Reading a Nanobody Interface Through Its Mutations

An arginine on a strand, with aromatic side chains for neighbours, gives this binding site its character. Beside it runs a helix that offers a phenylalanine, a tyrosine and a serine. What does such a surface ask of a binder? The target is a NIPSNAP domain-containing protein from Actinomycetes, and the binder is a nanobody. Structures and binding changes alike come from a computational model scoring interfaces it has itself predicted; nothing here is measured.

The target's sequence: MALNPARTRYVYVVRSVFTSPEHEAAWNDWYDNVHLPDLLSVPGFVSAVRYRQLGTEGHYLAIYEIENPQVFSQPRYAEITGWAEWEPMIAEWSRSIHMIDGELPVINYVTS

The starting nanobody, the first template: EVQLVESGGGLVQAGGSLRLSCVASGITLRNDAMAWYRQPPGNERDWVATIVAEYLDYADSVKGRFTVSRDNAKNTLYLQMNSLEPEDTATYYCWDVFRPIWGQGTLVTVSS

In silico complex, binder last:
Amino acid sequence: MALNPARTRYVYVVRSVFTSPEHEAAWNDWYDNVHLPDLLSVPGFVSAVRYRQLGTEGHYLAIYEIENPQVFSQPRYAEITGWAEWEPMIAEWSRSIHMIDGELPVINYVTS
Amino acid sequence: EVQLVESGGGLVQAGGSLRLSCVASGITLRNDAMAWYRQPPGNERDWVATIVAEYLDYADSVKGRFTVSRDNAKNTLYLQMNSLEPEDTATYYCWDVFRPIWGQGTLVTVSS
Repeated sequence: MALNPARTRYVYVVRSVFTSPEHEAAWNDWYDNVHLPDLLSVPGFVSAVRYRQLGTEGHYLAIYEIENPQVFSQPRYAEITGWAEWEPMIAEWSRSIHMIDGELPVINYVTS
Repeated sequence: EVQLVESGGGLVQAGGSLRLSCVASGITLRNDAMAWYRQPPGNERDWVATIVAEYLDYADSVKGRFTVSRDNAKNTLYLQMNSLEPEDTATYYCWDVFRPIWGQGTLVTVSS
């Protein structure tokens, strides 16, 4: 699954810091196999990719392509949002919504 | 610590208006996704409205009567409720879409 800015104009970005090394593998398993599929079941969530921050323990980034911000009004989103039982182990987190800046699509690649 | 505190509820006659406020602390509302929900007596919480930046979405039952807005300088979310009906009687809650945290709510009673 990969981001495709030619397909969608919005991304939803989640940063999180997980603080319990002994539970981190279980949390990532839940995130990848329960939470991401739940989010992708929300009408208008198109794709999801998770990243681990290089050089910094416990820091993660999730990026979702969404059709538009009205996805957050869907009843399904309200049912599955949040950190569930992992909440006490999340030291900090942030969420933001971004739209493509400028004309669509402007894709710049390095060619050789 | 993040807190959301609703106020502005009260008793109003049908056809009347009220403006609810939700003051946030521990976060900056500027670009957060925010929502209003309501819980009629003896019933479950129902979605009312969502605001994400300039993006607004409303439940069909309140379209044209309710307006959500935000004052970033006061870190406050508003719900302007006009043409109130007895069916609008409920405890109203603001909700941070990114932090599924609920306040104590503010009661609106609409008398016929």

Each chain is numbered sequentially along the sequence shown. The arginine is the target's Arg95, and the helix carries Phe72, Ser73 and Tyr77. In the starting model, the binder's CDR3 supplies Trp95, Val97, Phe98, Arg99 and Pro100. Phe98 lies among the target's Tyr12, Phe72, Trp93, Arg95 and Ile97. From CDR2, Thr50 and Asp57 hydrogen-bond to Ser73, while Val52 and Tyr55 rest against Pro69.

Could you give me your best estimate of whether Tyr55→Val/Val97→Ile, one mutation in CDR2 and one in CDR3, strengthens, weakens or preserves binding to the target? It strengthens predicted binding, and both mutations enter the template. Val55 still covers the target's Pro69 and Gln70, as Tyr55 did. Ile97 keeps Phe72 and Tyr77, along with its backbone hydrogen bond to Tyr77. Asp57 even loses a hydrogen bond to Gln70, so the contacts don't explain the gain. Isoleucine's slightly larger greasy surface may help, but the two mutations are not separated.

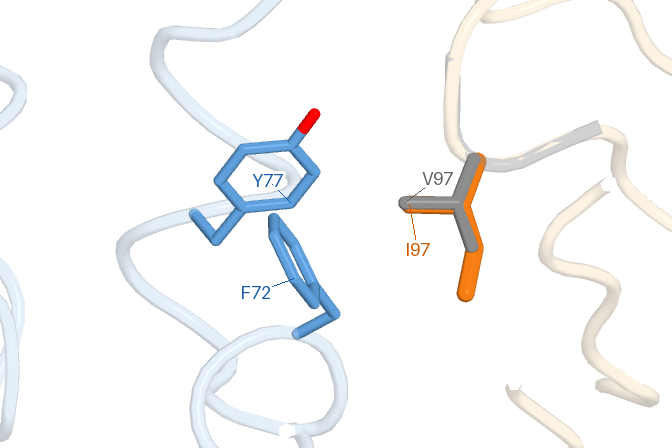
Close-up of Val97→Ile, with the old side chain in gray, the new one in orange and the target's Phe72 and Tyr77 in blue. These views use one predicted model apiece and draw its polar contacts as dashes; the description keeps to bonds found in a majority of the models.

Can Trp95→Tyr, in CDR3, be regarded as beneficial for engagement of the target? No, it is predicted to be detrimental, and the template stands. Trp95 covers the target's Tyr77, Ala78 and Thr81; Tyr95 keeps only a marginal contact, with Phe72. In CDR2, Val55 comes away from Pro69 and Gln70, and Asp57 loses its hydrogen bond to Ser73. The binder's Trp47 picks up Gln70, which evidently does not compensate. Tyrosine's smaller aromatic surface is the likely reason, and here the mutation stands alone.

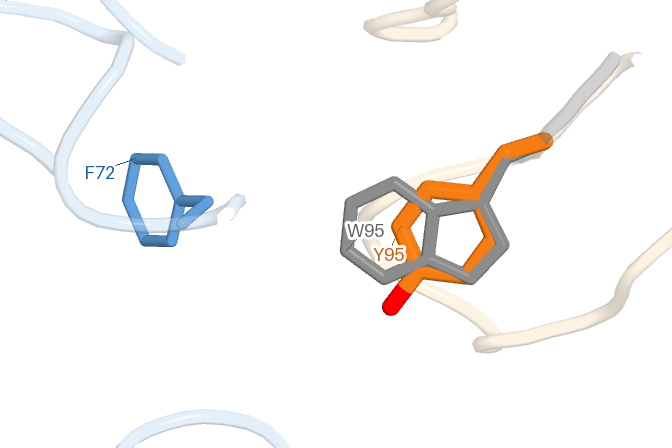
Close-up of Trp95→Tyr, the old binder laid onto the new pose, with the target's Phe72.

Should I expect Ala33→Phe/Ile97→Ala, in CDR1 and CDR3, to leave binding to the target intact, or change it? Change it, for the worse, the model predicts; the template is kept. Ala33 has no steady target contact, whereas Phe33 reaches Tyr12, Phe72, Arg95 and Ile97. Meanwhile Ala97 gives up Phe72 and Tyr77, and the binder's Phe98 loses Tyr12 and Phe72. A new salt bridge from the binder's Arg99 to the target's Glu87 does not rescue the design. Perhaps the bulky Phe33 competes with Phe98 for the same greasy surface, though the pair leaves the blame shared.

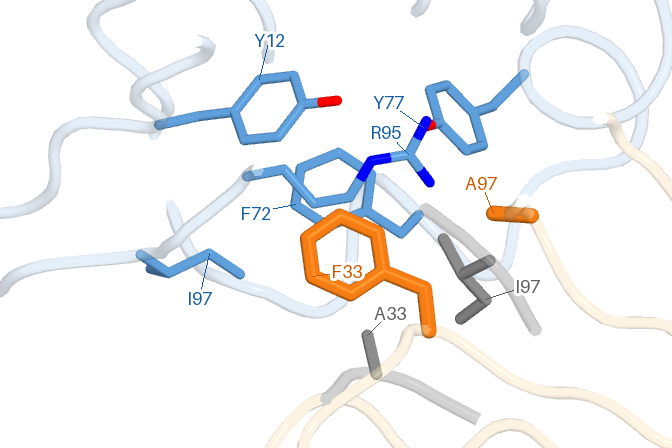
Close-up of Ile97→Ala and Ala33→Phe, with the target's Tyr12, Phe72, Tyr77, Arg95 and Ile97.

Could you give me your best estimate of whether Ala33→Val/Ile97→Thr/Phe98→Trp, one mutation in CDR1 and two in CDR3, strengthens, weakens or preserves binding to the target? It weakens predicted binding, so none of the three is carried forward. The whole pose shifts. Trp98 leaves Tyr12, Phe72 and Ile97 for the target's Gly82, Trp83 and Trp93, keeping Arg95. Thr97 hydrogen-bonds to Arg95 but loses its packing on Phe72 and Tyr77. Val33 gains Phe72 and Arg95, and the binder's Asp32 forms a salt bridge with Arg95. The new polar contacts seem not to repay the lost greasy ones, and no single mutation can be blamed.

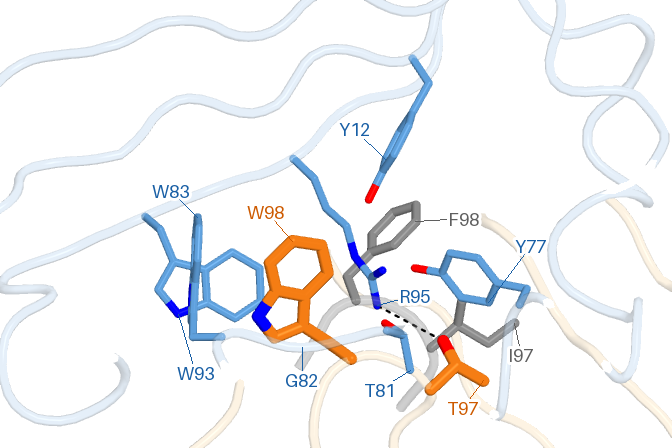
Close-up of Phe98→Trp and Ile97→Thr, with the target's Tyr12, Tyr77, Thr81, Gly82, Trp83, Trp93 and Arg95.

Can Thr50→Leu/Ile97→Arg/Phe98→Trp, which touches CDR2 once and CDR3 twice, be regarded as beneficial for engagement of the target? No, it is predicted to be strongly detrimental, and the template is unchanged. The model finds no arrangement it trusts, so only the old contacts can be discussed: Thr50's hydrogen bond to Ser73, Ile97's packing on Phe72 and Tyr77, and Phe98's place around Arg95. Arg97 would set a charge against two aromatic residues, a plausible source of trouble, but the three mutations are untested singly.

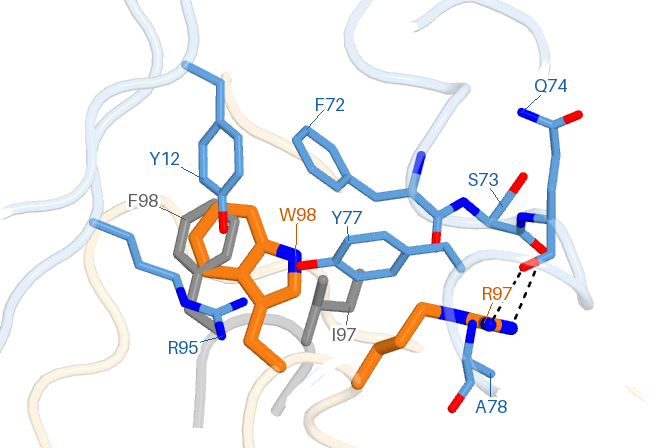
Close-up of Phe98→Trp and Ile97→Arg, with the target's Tyr12, Phe72, Ser73, Gln74, Tyr77, Ala78 and Arg95.

Should I expect Val55→Thr/Arg99→Asp/Pro100→Ala, in CDR2 and at two neighbouring CDR3 positions, to leave binding to the target intact, or change it? Change it, much for the worse by prediction, and the template holds. Val55 had covered Pro69 and Gln70, Arg99 had lain against the target's Trp93, and Pro100 had touched Thr81. No reliable pose replaces these. Arg99→Asp reverses a charge, the most drastic of the three changes, yet its share of the loss is unknown.

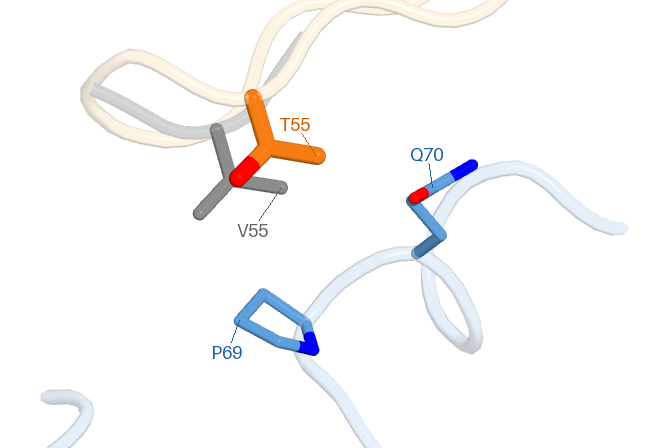
Close-up of Val55→Thr, with the target's Pro69 and Gln70.

Could you give me your best estimate of whether Thr50→Tyr/Ile97→Trp/Phe98→Glu, in CDR2 and CDR3, strengthens, weakens or preserves binding to the target? It weakens predicted binding severely, and the template remains. The template's Phe98 packs among Tyr12, Phe72, Arg95 and Ile97; the model cannot place Glu98, or either companion, with confidence. An acid might be expected to suit Arg95, but it cannot replace an aromatic ring against the greasy neighbours. That is an inference, since Tyr50 and Trp97 change at the same time.

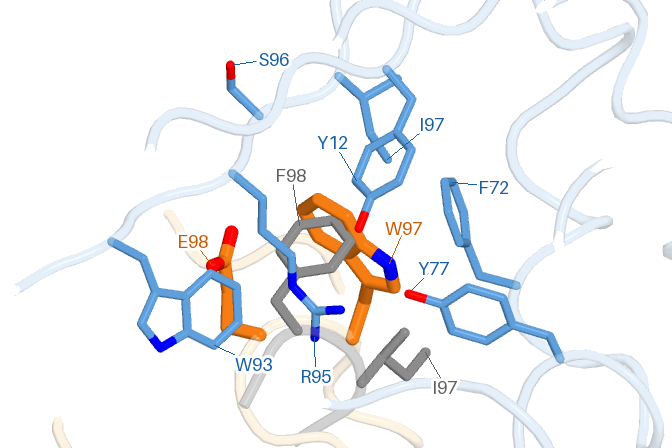
Close-up of Ile97→Trp and Phe98→Glu, with the target's Tyr12, Phe72, Tyr77, Trp93, Arg95, Ser96 and Ile97.

Can Thr50→Asp/Asp57→Ile/Ile97→Leu, two mutations in CDR2 and one in CDR3, be regarded as beneficial for engagement of the target? No, the prediction is strongly detrimental, and nothing is carried forward. Thr50 and Asp57 both hydrogen-bond to the target's Ser73 in the template, and Ile97 packs on Phe72 and Tyr77. The variant has no dependable pose. Ile57 has no polar group with which to restore Asp57's bond, which may contribute; the trial cannot say how much.

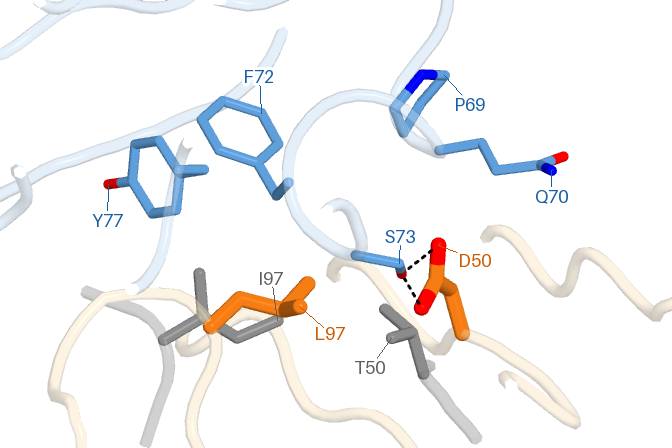
Close-up of Ile97→Leu and Thr50→Asp, with the target's Pro69, Gln70, Phe72, Ser73 and Tyr77.

Should I expect Phe98→Met/Arg99→Lys, side by side in CDR3, to leave binding to the target intact, or change it? Change it, and far for the worse, on this prediction; the template stays. Both swaps look mild, since methionine is greasy and lysine keeps the positive charge. Yet the model can no longer settle the binder on the site. Methionine lacks the aromatic ring that Phe98 offers Tyr12, Phe72 and Arg95, a likely factor, although Lys99 may share the blame.

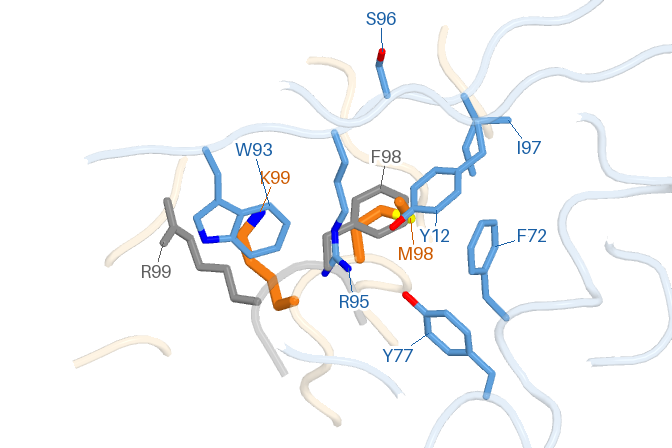
Close-up of Phe98→Met and Arg99→Lys, with the target's Tyr12, Phe72, Tyr77, Trp93, Arg95, Ser96 and Ile97.

Could you give me your best estimate of whether Phe98→Trp alone, in CDR3, strengthens, weakens or preserves binding to the target? It strengthens predicted binding, and Trp98 joins the template. Trp98 keeps all of Phe98's partners, Tyr12, Phe72, Arg95 and Ile97, as well as the backbone hydrogen bond to Arg95, and adds Tyr77. The binder's Val52 gains Phe72, while its Trp95 lets go of Tyr77. The larger aromatic surface probably accounts for the gain, and no other mutation clouds the result.

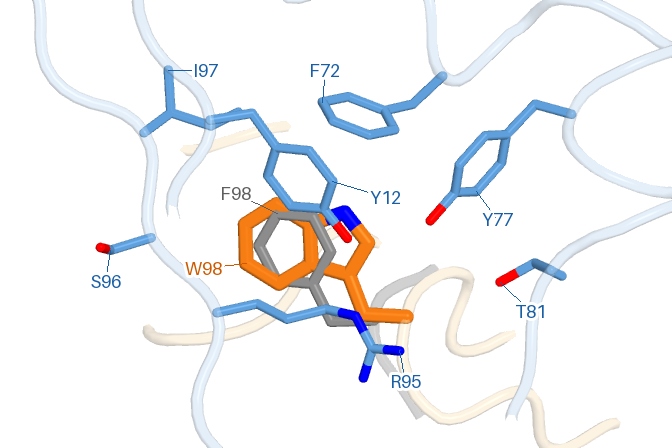
Close-up of Phe98→Trp, with the target's Tyr12, Phe72, Tyr77, Thr81, Arg95, Ser96 and Ile97.

Can Thr50→Ile/Pro100→Ile, in CDR2 and CDR3, be regarded as beneficial for engagement of the target? No, it is predicted to be severely detrimental, and the template keeps Thr50 and Pro100. Thr50 hydrogen-bonds to the target's Ser73, and Pro100 rests on Thr81 and Gly82. The variant yields no pose worth reading. Isoleucine is close to threonine in size but cannot make its hydrogen bond, which may matter here; Pro100→Ile could be equally responsible.

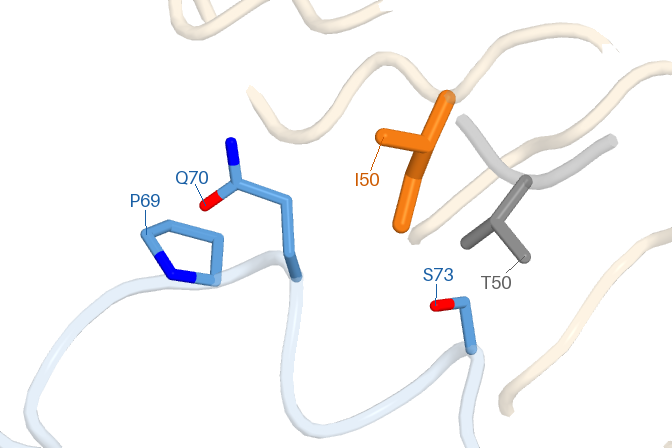
Close-up of Thr50→Ile, with the target's Pro69, Gln70 and Ser73.

Should I expect Arg30→Glu/Ala33→Val/Ile97→Thr, two mutations in CDR1 and one in CDR3, to leave binding to the target intact, or change it? Change it, for the better, the model predicts, and all three enter the template. Val33 now packs on Phe72. Thr97 gives up Phe72 but keeps Tyr77 and the backbone hydrogen bond to Thr81. Val52 loses Phe72 and Trp95 loses Ala78, so the contacts roughly balance and don't explain the gain. Yet this design differs from the earlier losing combination of Val33, Thr97 and Trp98 only by Glu30. The charge reversal therefore matters to the prediction, although neither Arg30 nor Glu30 steadily touches the target.

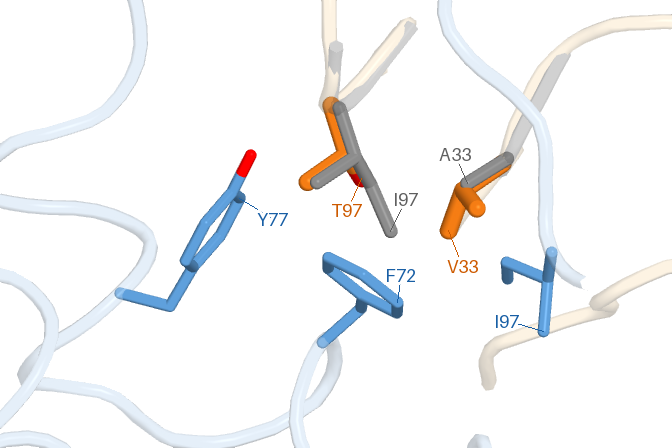
Close-up of Ile97→Thr and Ala33→Val, with the target's Phe72, Tyr77 and Ile97.

Could you give me your best estimate of whether Val55→Ile/Asp57→Met/Thr97→Tyr, in CDR2 and CDR3, strengthens, weakens or preserves binding to the target? It weakens predicted binding greatly, and the template is retained. Tyr97 actually adds Ala78 to Tyr77 and keeps its backbone bond to Thr81. The losses lie elsewhere: Ile55 drops Gln70, Trp95 drops Thr81, and the hydrogen bonds from both Asp57 and Thr50 to Ser73 vanish. Methionine is a poor substitute for a charged hydrogen-bonding group, which probably contributes, but the mutations are not separated.

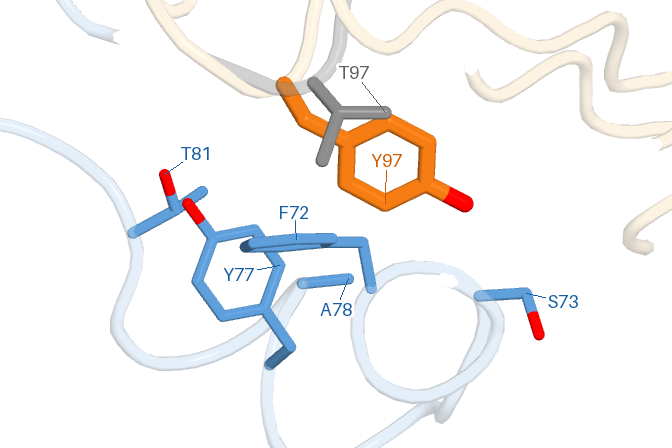
Close-up of Thr97→Tyr, with the target's Phe72, Ser73, Tyr77, Ala78 and Thr81.

Can Asp57→Gln/Thr97→Ile/Arg99→Gln, one mutation in CDR2 and two in CDR3, be regarded as beneficial for engagement of the target? No, it is predicted to be strongly detrimental, and the template survives. Asp57 holds Ser73 and Gln70, Thr97 holds Tyr77 and Thr81, and Arg99 lies on Trp93; the model offers no trustworthy pose for their replacements. Ile97 served an earlier template well, so suspicion leans towards the two glutamines, each of which removes a charge. That remains a guess.

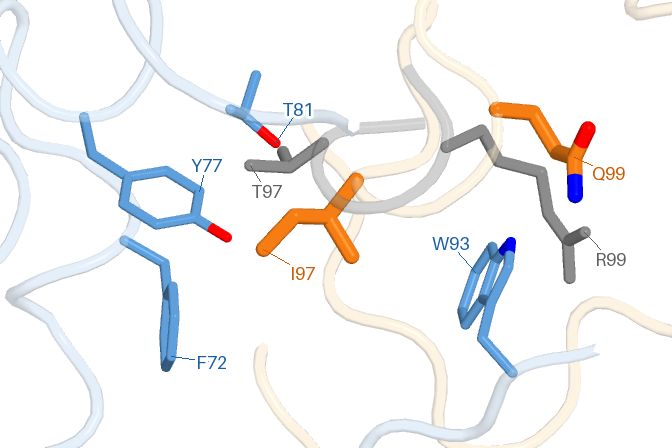
Close-up of Thr97→Ile and Arg99→Gln, the variant laid onto the earlier design's pose, with the target's Phe72, Tyr77, Thr81 and Trp93.

Should I expect Trp98→Tyr alone, in CDR3, to leave binding to the target intact, or change it? Change it, far for the worse by prediction, and Trp98 stays in the template. Tyr98 abandons Tyr12, Phe72, Tyr77, Ser96 and Ile97 for the target's Gly82, Trp83 and Trp93, keeping only Arg95. It gains hydrogen bonds to Thr81, Gly82 and Trp83, and the binder's Asp32 forms a salt bridge with Arg95. Tyrosine is smaller and more polar than tryptophan, which may be why it fails to hold the greasy site.

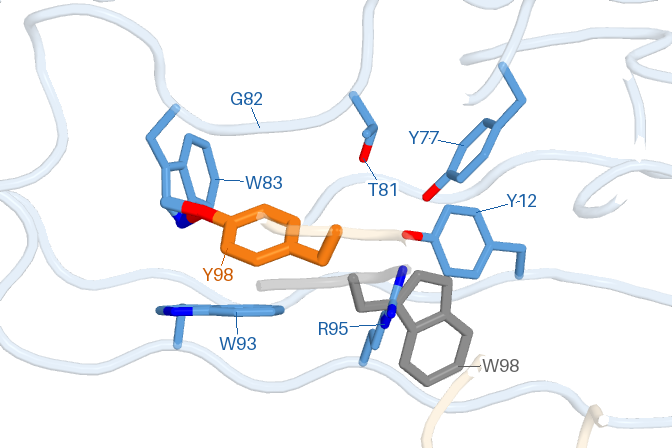
Close-up of Trp98→Tyr, with the target's Tyr12, Tyr77, Thr81, Gly82, Trp83, Trp93 and Arg95.

Could you give me your best estimate of whether Thr50→Asn/Arg99→Trp, in CDR2 and CDR3, strengthens, weakens or preserves binding to the target? It weakens predicted binding drastically, and the template does not change. Thr50's hydrogen bond to Ser73 and Arg99's contact with Trp93 are the interactions at stake, and no firm pose shows what follows them. Asparagine can still hydrogen-bond, so polarity at position 50 is not enough to save this pair. Trp99, which is bulky and uncharged, may be the greater burden.

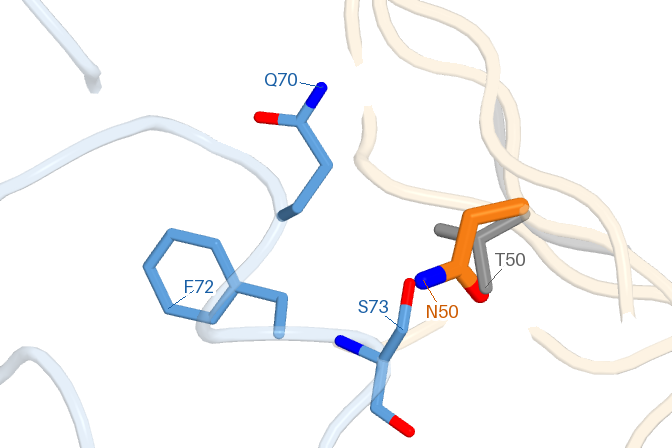
Close-up of Thr50→Asn, the variant laid onto the earlier design's pose, with the target's Gln70, Phe72 and Ser73.

Which design, then, is the overall best? It is the template that gained Glu30, Val33 and Thr97, and it also carries Val55 and Trp98. It is predicted to bind far better than the starting nanobody, through a confidently modelled interface.

The final nanobody: EVQLVESGGGLVQAGGSLRLSCVASGITLENDVMAWYRQPPGNERDWVATIVAEVLDYADSVKGRFTVSRDNAKNTLYLQMNSLEPEDTATYYCWDTWRPIWGQGTLVTVSS

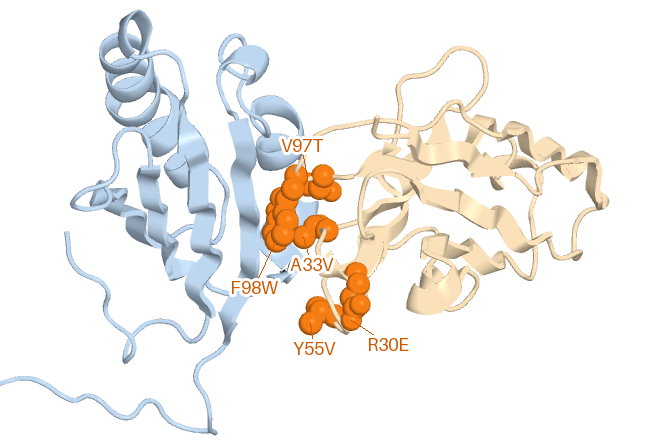
The whole final complex, target in pale blue and binder in pale orange, with the side chains that differ from the start as orange spheres.

What does this target want from a binder? Above all, the predictions favor a large, greasy aromatic at position 98, set among Tyr12, Phe72, Tyr77, Arg95 and Ile97. Tryptophan beats phenylalanine there and tyrosine fails, each shown by a single mutation; methionine and glutamate fail only in company. Position 95 also favors tryptophan over tyrosine, again shown singly.

Facing Ser73, the predictions favor keeping Thr50 and Asp57, as every set that replaces either one loses badly, though never in isolation. Compact Val55 suits Pro69 and Gln70. Position 97 accepts isoleucine or threonine, depending on its partners, while Val33 and Glu30 are supported only as part of a set. Arg99 and Pro100 are best left alone: every replacement tried falls in a losing set, even the charge-preserving lysine at 99.

What should be avoided? The predictions warn against trading greasy contact around Phe72 for new polar bonds near Arg95 and Trp83, and against changing several contact residues at once, which often leaves no readable pose and no clear culprit.